The target is the flagellar FliJ protein from Rhodobacterales.

Target sequence: MSGRHADLARLTGMVYRLRQSEMQALRAEEQKLRAALAEMDESRRASARTNHDRPERRASGADVAWQAWLDARQRTLNMELARLLARKEPVEHRLRQAFGRDRAARELEKRAGKTARARHSGQEWQ

Starting nanobody binder, numbered sequentially: QVQLVESGGGLVQAGGSLRLSCAASGRTFSLLIVGWFRQAPGKEREIVGAILLPGGDTYYADSVRGRVTISRDYAQNTVYLQMNSLKPEDTAVYYCAADPEVGLDFLDSQDGYDYWGQGTQVTVSS

Folding the sequences together gives this model.
Amino acid sequence: MSGRHADLARLTGMVYRLRQSEMQALRAEEQKLRAALAEMDESRRASARTNHDRPERRASGADVAWQAWLDARQRTLNMELARLLARKEPVEHRLRQAFGRDRAARELEKRAGKTARARHSGQEWQ
Amino acid sequence: QVQLVESGGGLVQAGGSLRLSCAASGRTFSLLIVGWFRQAPGKEREIVGAILLPGGDTYYADSVRGRVTISRDYAQNTVYLQMNSLKPEDTAVYYCAADPEVGLDFLDSQDGYDYWGQGTQVTVSS
């Protein structure tokens, strides 16, 4: 019996779970940013409906200042989302690699176990 | 990017014990595995054991089984190799190596490690 294959599968399994956790954390951050952007879009649509109904308010400096604030905030959130998506690509690549290595290590362990059992239990009948 | 420095080598009597240290500096947060290797004069470099930094799982080569322990200190970015019941055939230069990924050959191939220390001499007298 080779303990090396069991050790390898244990190590690759732990790395795979680590990469899964890293990706889950990034997905949670992404969801928060997308939710914030959705809230900004709803606020903009609500402001547009209000200004449509009251033309004098549309011409006031308060409406212009509010729209500028919304634009700046949305730009900031979009920049943060873009940075997150750039961080996500290499993490996703490492996760796929970790999955493949763990799968291969477990297959090696499975084959080593079958060979050991066949040799021990049935070898003399062949 | 990552520097590894071994220490703790020296002259020890057969039957004695020695603890080697591998201090890591630089961008160490990405490292996943540390391996210990040794090379006796006129022989090829061989693995002694390895540790997966997340979770602390270990592997030991058959030649040292039961006589060595690998551990880590996250606070000091240091991995230790505790060697007991030392024999003259343990005389070698000992190296630590580290890598940010775990491949299928990391338990038996020095080619699977990107970062290497300078080595520390261990001499076991009879």
């Amino acid at each position: 019996m080779s303990g090396r294959h069991a050790d390898l599968a244990r190590l690759t399994g732990m790395v795979y779970r680590l990469r899964q956790s890293e990706m889950q954390a990034l997905r949670a951050e992404e969801q928060k940013l997308r939710a914030a952007l959705a809230e900004m879009d709803e606020s903009r649509r609500a402001s547009a409906r209000t200004n449509h109904d009251r033309p004098e308010r549309r011409a006031s400096g308060a409406d212009v200042a509010w729209q500028a604030w919304l634009d700046a905030r949305q730009r900031t959130l979009n920049m943060e989302l873009a940075r997150l998506l750039a961080r996500k690509e290499p993490v996703e690549h490492r996760l796929r690699q970790a999955f493949g290595r763990d799968r291969a290590a477990r297959e090696l362990e499975k084959r080593a176990g079958k060979t050991a059992r066949a040799r021990h239990s049935g070898q003399e009948w062949q | 990017q990552v520097q590894l420095v071994e220490s703790g080598g020296g002259l020890v009597q057969a039957g004695g014990s020695l603890r080697l240290s591998c201090a890591a500096s630089g961008r160490t947060f990405s490292l996943l595995i540390v391996g210990w290797f040794r090379q006796a004069p006129g022989k090829e470099r061989e693995i002694v054991g390895a540790i997966l930094l997340p979770g602390g799982d270990t592997y030991y080569a058959d030649s040292v089984r039961g006589r060595v322990t690998i551990s880590r200190d996250y606070a000091q970015n240091t991995v230790y190799l505790q060697m007991n019941s030392l024999k003259p055939e343990d005389t070698a230069v000992y190296y630590c190596a580290a890598d940010p990924e775990v491949g299928l050959d990391f338990l038996d191939s020095q080619d699977g490690y990107d970062y290497w220390g300078q080595g520390t001499q261990v001499t076991v007298s009879s």

All structures and binding effects described here are computed predictions, not measurements.

## Variant 1: L32V/D108N

Binder L32 in CDR1 rests against target V15, and D108 in CDR3 forms a salt bridge with target R4. What does L32V/D108N do?

Prediction: The variant ranks far worse, and the starting design remains the current lead. No reliable binding pose emerges. A shorter hydrophobic side chain, the lost negative charge or both could be responsible.

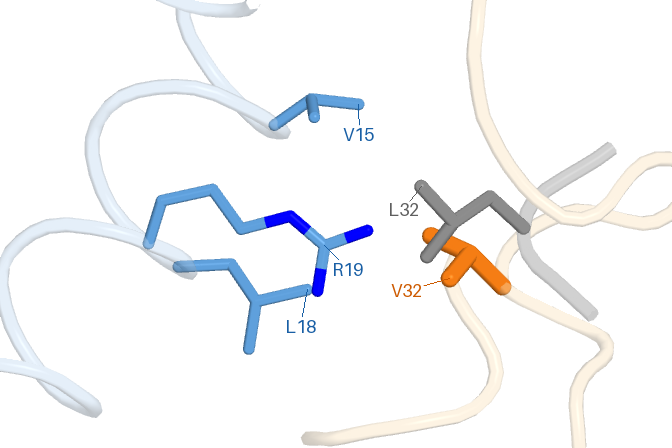
L32V near target V15, L18 and R19, with the old side chain gray, the new one orange and target residues blue. These views use one predicted model apiece and draw its polar contacts as dashes; the discussion ignores those that don't recur across predictions.

## Variant 2: S109G

Binder S109 in CDR3 makes no consistent contact with the target. Does S109G matter?

Prediction: The effect is negative, so the mutation is dropped. The binder's placement becomes uncertain. Contacts do not explain this, though glycine may loosen the loop that presents the neighboring interface residues.

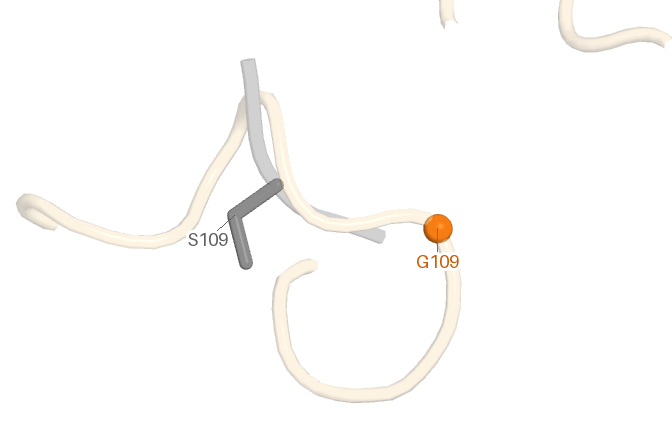
S109G, with no target residue close enough to be drawn.

## Variant 3: Y59W/E101Y

In CDR2, binder Y59 lies against target D7, while E101 in CDR3 pairs with target R101. How does Y59W/E101Y fare?

Prediction: It underperforms badly in silico and is discarded. The complex has no dependable pose. Tyrosine cannot keep the salt bridge, and tryptophan may be too bulky beside D7, but their effects cannot be separated.

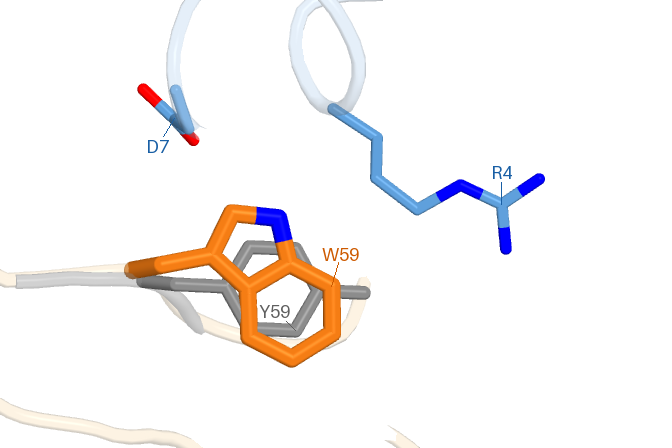
Y59W beside target R4 and D7.

## Variant 4: G55N

Binder G55 in CDR2 only grazes target M14. What follows from adding a side chain with G55N?

Prediction: The variant is predicted to bind better and becomes the current lead. N55 packs against target L18. Asparagine probably helps by covering helix surface that glycine cannot reach.

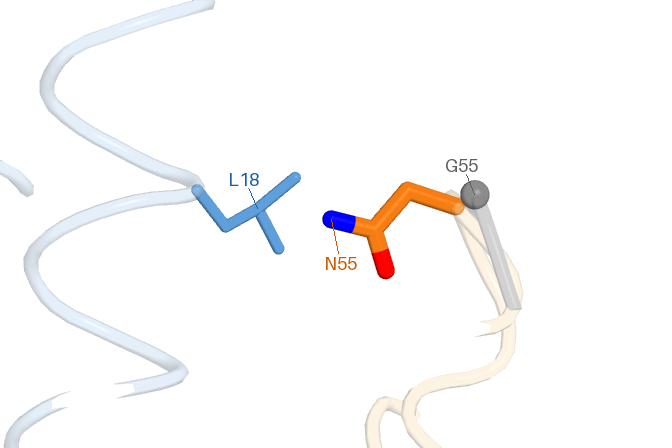
G55N next to target L18.

## Variant 5: F106E/L107M

In CDR3, binder F106 contacts target L11, and L107 contacts target R4 and L8. What is the effect of F106E/L107M?

Prediction: It is strongly negative, and neither mutation is kept. E106 has no stable contact, while M107 moves to target L11 and V15. The binder shifts, losing its E101 salt bridge and its L32 contact with V15, and bringing its D62 near the like-charged target D7. A carboxylate is likely a poor substitute for an aromatic ring on this hydrophobic surface, though methionine may contribute.

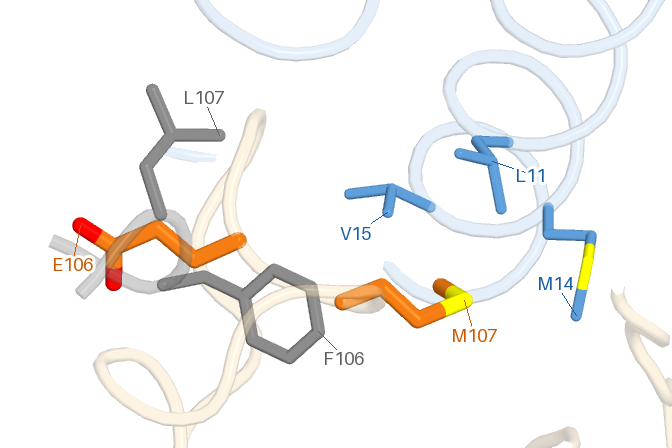
F106E/L107M with target L11, M14 and V15.

## Variant 6: V102L

Binder V102 in CDR3 sits against target V15. What does the longer side chain of V102L change?

Prediction: The variant ranks about the same, leaving the current lead in place. L102 reaches target L11 and T12 as well as V15, and its backbone hydrogen-bonds to target R101. Binder L104 also gains contact with R101. Leucine appears to fit, but these added contacts bring no clear predicted benefit.

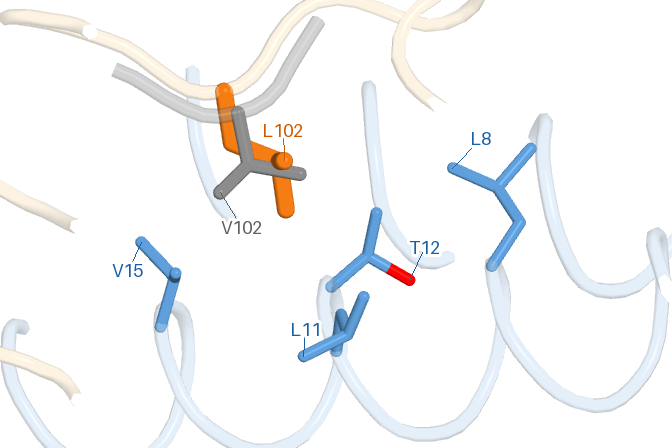
V102L among target L8, L11, T12 and V15.

## Variant 7: V102L/F106W

The current lead still has V102 on target V15 and F106 on target L11. How does V102L/F106W compare?

Prediction: It outperforms the current lead in silico, and both mutations carry forward. L102 again covers target L11, T12 and V15, while W106 lies against L8. Binder R45 gains a backbone hydrogen bond with target R4 and L104 meets target R101, although L107 leaves R4. Since V102L alone is neutral, the larger ring probably makes the difference, by itself or by complementing L102.

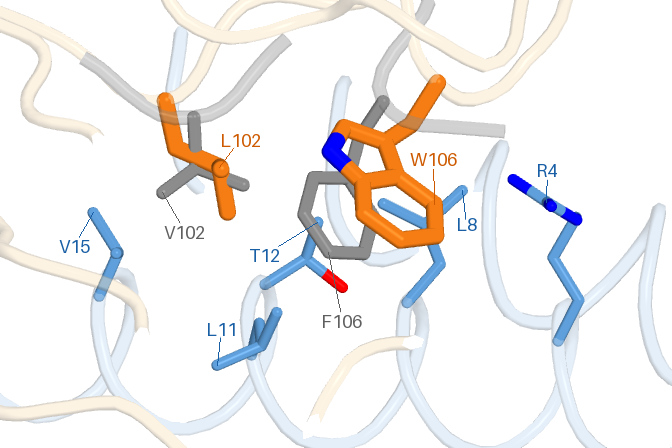
V102L/F106W with target R4, L8, L11, T12 and V15.

## Variant 8: L32V/L104V

Binder L32 touches target V15, and L104 in CDR3 leans on target R101. What happens when L32V/L104V shortens both?

Prediction: The variant is predicted to bind worse and is set aside. V32 only brushes target L18 and R19, and V104 has a backbone hydrogen bond to R101 in place of packing. Valine may lack the necessary reach at one or both positions.

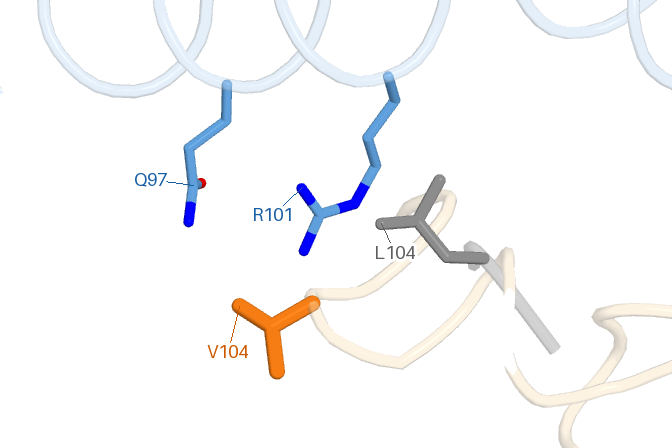
L104V near target Q97 and R101.

## Variant 9: G103S/L107V

In CDR3, binder G103 has no regular target partner, while L107 contacts target L8 and L108. Where does G103S/L107V rank?

Prediction: It ranks roughly level with the current lead, which stays. S103 skims target L8, and V107 meets H5 and L8. Binder L102 and W106 gain contacts with target L8 and D7 respectively, but the R45 hydrogen bond and L104's packing against target R101 disappear. Gains and losses may cancel.

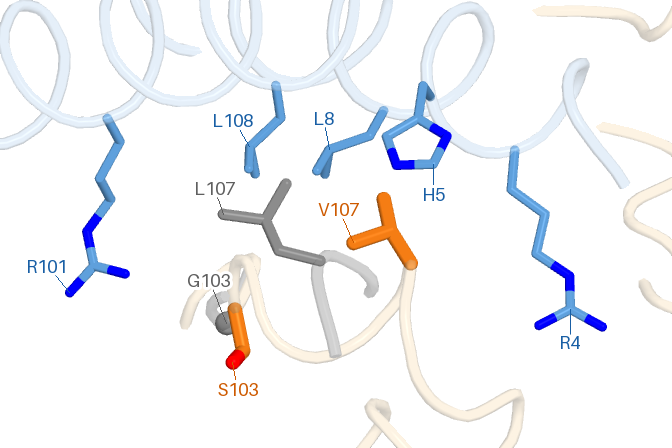
G103S/L107V with target R4, H5, L8, R101 and L108.

## Variant 10: L107F/Q110S

Binder L107 lies against target L8 and L108, whereas Q110, also in CDR3, has no lasting contact. What does L107F/Q110S do?

Prediction: The pair is predicted to be harmless but no help, and is not adopted. F107 spreads across target R4, D7, L8 and L11, with a backbone hydrogen bond to R4, while binder R45 loses its bond to R4. S110 stays clear of the target. Position 107 seems able to accommodate a ring without needing one.

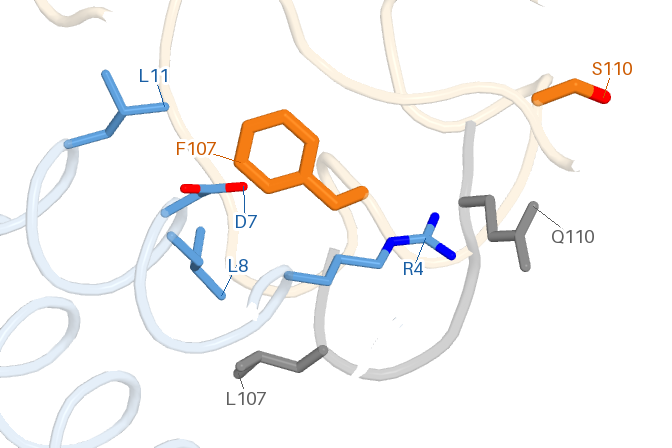
L107F/Q110S with target R4, D7, L8 and L11.

## Variant 11: L107V/Y113A

Binder L107 still contacts target L8 and L108, and Y113 in CDR3 has no steady partner on the target. What comes of trimming both with L107V/Y113A?

Prediction: The effect is positive, making this the current lead. V107 nestles against target R4 and L8, while A113 remains off the interface. The contacts offer little explanation. L107V is neutral alongside G103S, so Y113A might help by reshaping the loop, but neither mutation is tested alone.

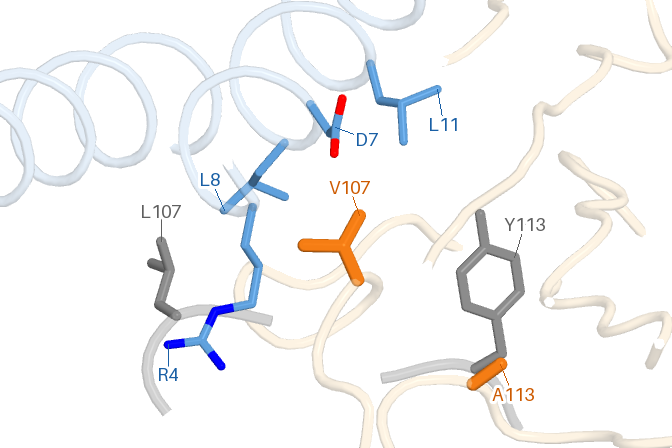
L107V/Y113A with target R4, D7, L8 and L11.

## Variant 12: L32G/T58W

Binder L32 rests on target V15, and T58 in CDR2 lightly touches target M14. How does L32G/T58W perform?

Prediction: It underperforms in silico, so the current lead holds. G32 loses consistent contact, and W58 still only grazes M14. Binder D57 gains packing on M14 and a salt bridge to target R17, but the E101 salt bridge goes, as do Y59's contact with M14 and L102's with L11. Removing the leucine plausibly costs support that tryptophan does not replace.

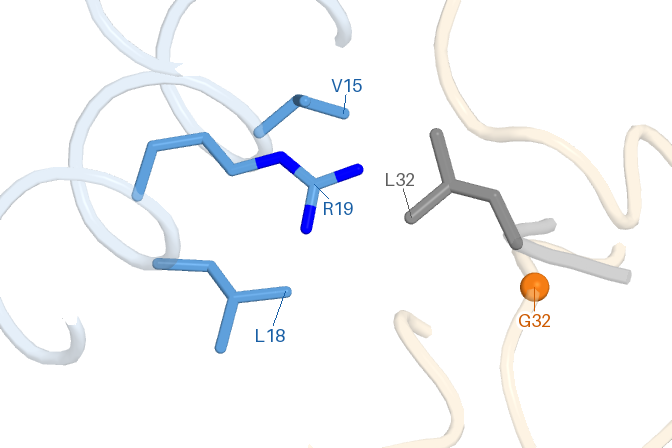
L32G near target V15, L18 and R19.

## Variant 13: I33V/T58V

Binder I33 in CDR1 makes only glancing contact with target L11, as T58 does with target M14. Does I33V/T58V change the ranking?

Prediction: It ranks much the same and is not carried forward. V33 no longer reliably reaches the target, and V58 still skims M14. These marginal positions seem to tolerate modest substitutions.

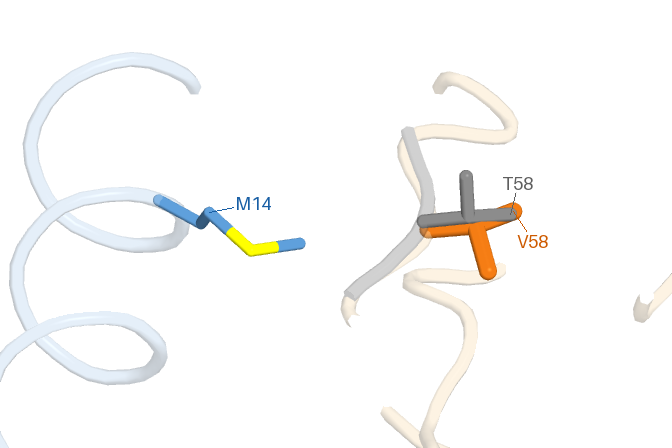
T58V beside target M14.

## Variant 14: L32W/L104W

Binder L32 contacts target V15, while L104 now sits among target L8, R101, A104 and A105. What does enlarging both with L32W/L104W do?

Prediction: The variant is predicted to bind much worse and is rejected. W32 lies farther along the helix, on target L18, R19 and E22, and W104 merely brushes L8. Binder D62 gains a salt bridge with target R10, but L102 loses T12. Tryptophan may be too large for the space between helices that L104 occupies, and W32 may add to the penalty.

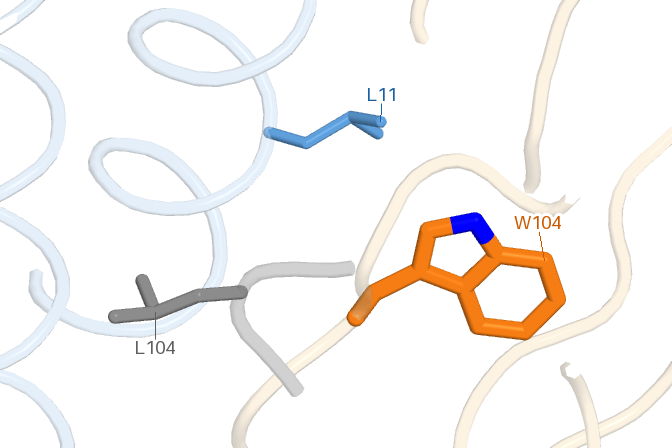
L104W near target L11.

## Variant 15: L32Y/N55W

Binder L32 and N55 cover target V15 and L18 respectively. How do the aromatic rings of L32Y/N55W fare?

Prediction: The pair is predicted to be very harmful, and the current lead stands. No trustworthy pose is found. Crowding along this stretch of helix is possible, but cannot be assigned to either ring.

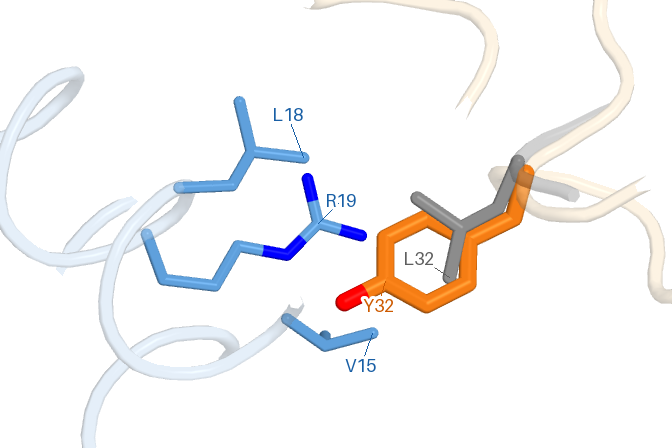
L32Y with target V15, L18 and R19.

## Variant 16: L32Y/L102Y

Binder L32 shares target V15 with L102, which also touches target L11 and T12. What is the effect of L32Y/L102Y?

Prediction: The variant ranks far worse, and both mutations are dropped. Y32 moves to target L18 and R19, while Y102 packs against and hydrogen-bonds to target R94. Binder E101 switches from target R101 to R94, L104 trades L8 for V15, and I47 loses D7. The tyrosines seem to pull the interface out of register, and the new polar contacts apparently do not compensate.

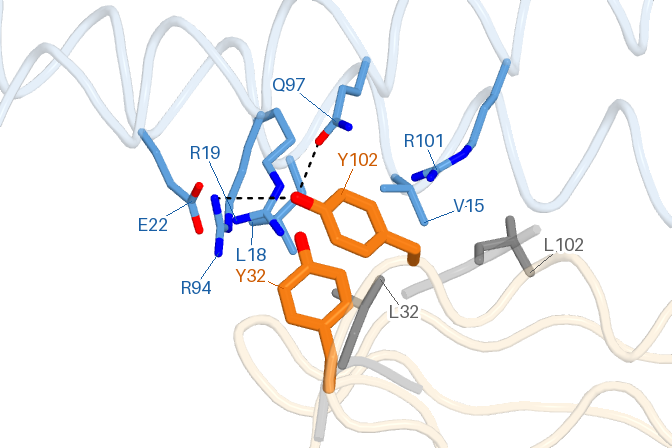
L32Y/L102Y with target V15, L18, R19, E22, R94, Q97 and R101.

## Variant 17: I33E/E101D

Binder I33 is in slight contact with target L11, and E101 forms a salt bridge with target R101. What does I33E/E101D do?

Prediction: The effect is strongly negative, so the current lead is retained. D101 keeps the salt bridge and E33 adds one with target R19, yet binder L32, L102 and L104 lose target V15, T12 and A104 respectively. The new charge, the shorter acid or both may distort the surrounding packing.

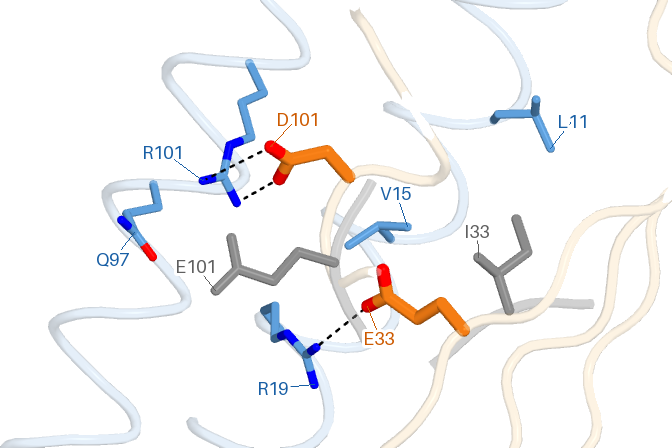
I33E/E101D with target L11, V15, R19, Q97 and R101.

## What the target wants

The best design overall is variant 11, carrying G55N/V102L/F106W/L107V/Y113A. It is predicted to bind far better than the starting design, with moderate confidence in the modelled interface.

Final sequence: QVQLVESGGGLVQAGGSLRLSCAASGRTFSLLIVGWFRQAPGKEREIVGAILLPNGDTYYADSVRGRVTISRDYAQNTVYLQMNSLKPEDTAVYYCAADPELGLDWVDSQDGADYWGQGTQVTVSS

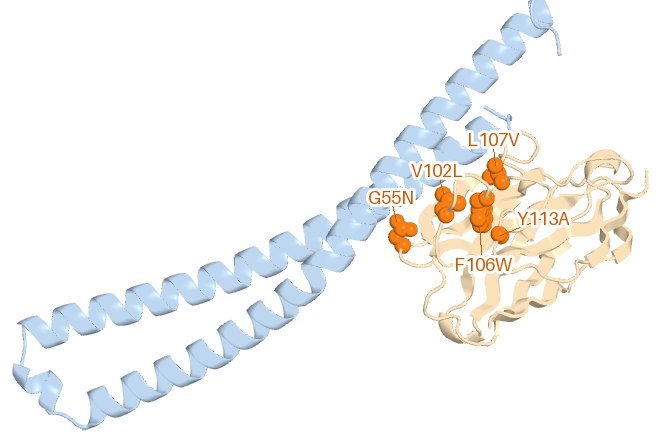
The final complex, with the target pale blue, the binder pale orange and side chains that differ from the start as orange spheres.

The predictions favor close coverage of the hydrophobic helix face formed by target L8, L11, M14, V15 and L18. Binder leucines at 32 and 102 meet V15, and L104 spans L8 and the second helix at R101, A104 and A105. Position 106 favors a large aromatic, with tryptophan against L11, while 107 accepts valine, leucine or phenylalanine near L8.

In CDR2, L52, P54 and a modest side chain at 55, here asparagine, cover target L18. Binder Y59 lies along target D7, R10, L11 and M14 and hydrogen-bonds to D7, which framework I47 also touches. Glutamate at binder 101 supplies the salt bridge to target R101.

The predictions argue against glycine at 109 and, less certainly because these mutations come in pairs, against replacing L32, resizing L104, putting tyrosine at 102 or adding acids at 33 or 106. They favor preserving hydrophobic fit over gaining polar contacts at its expense.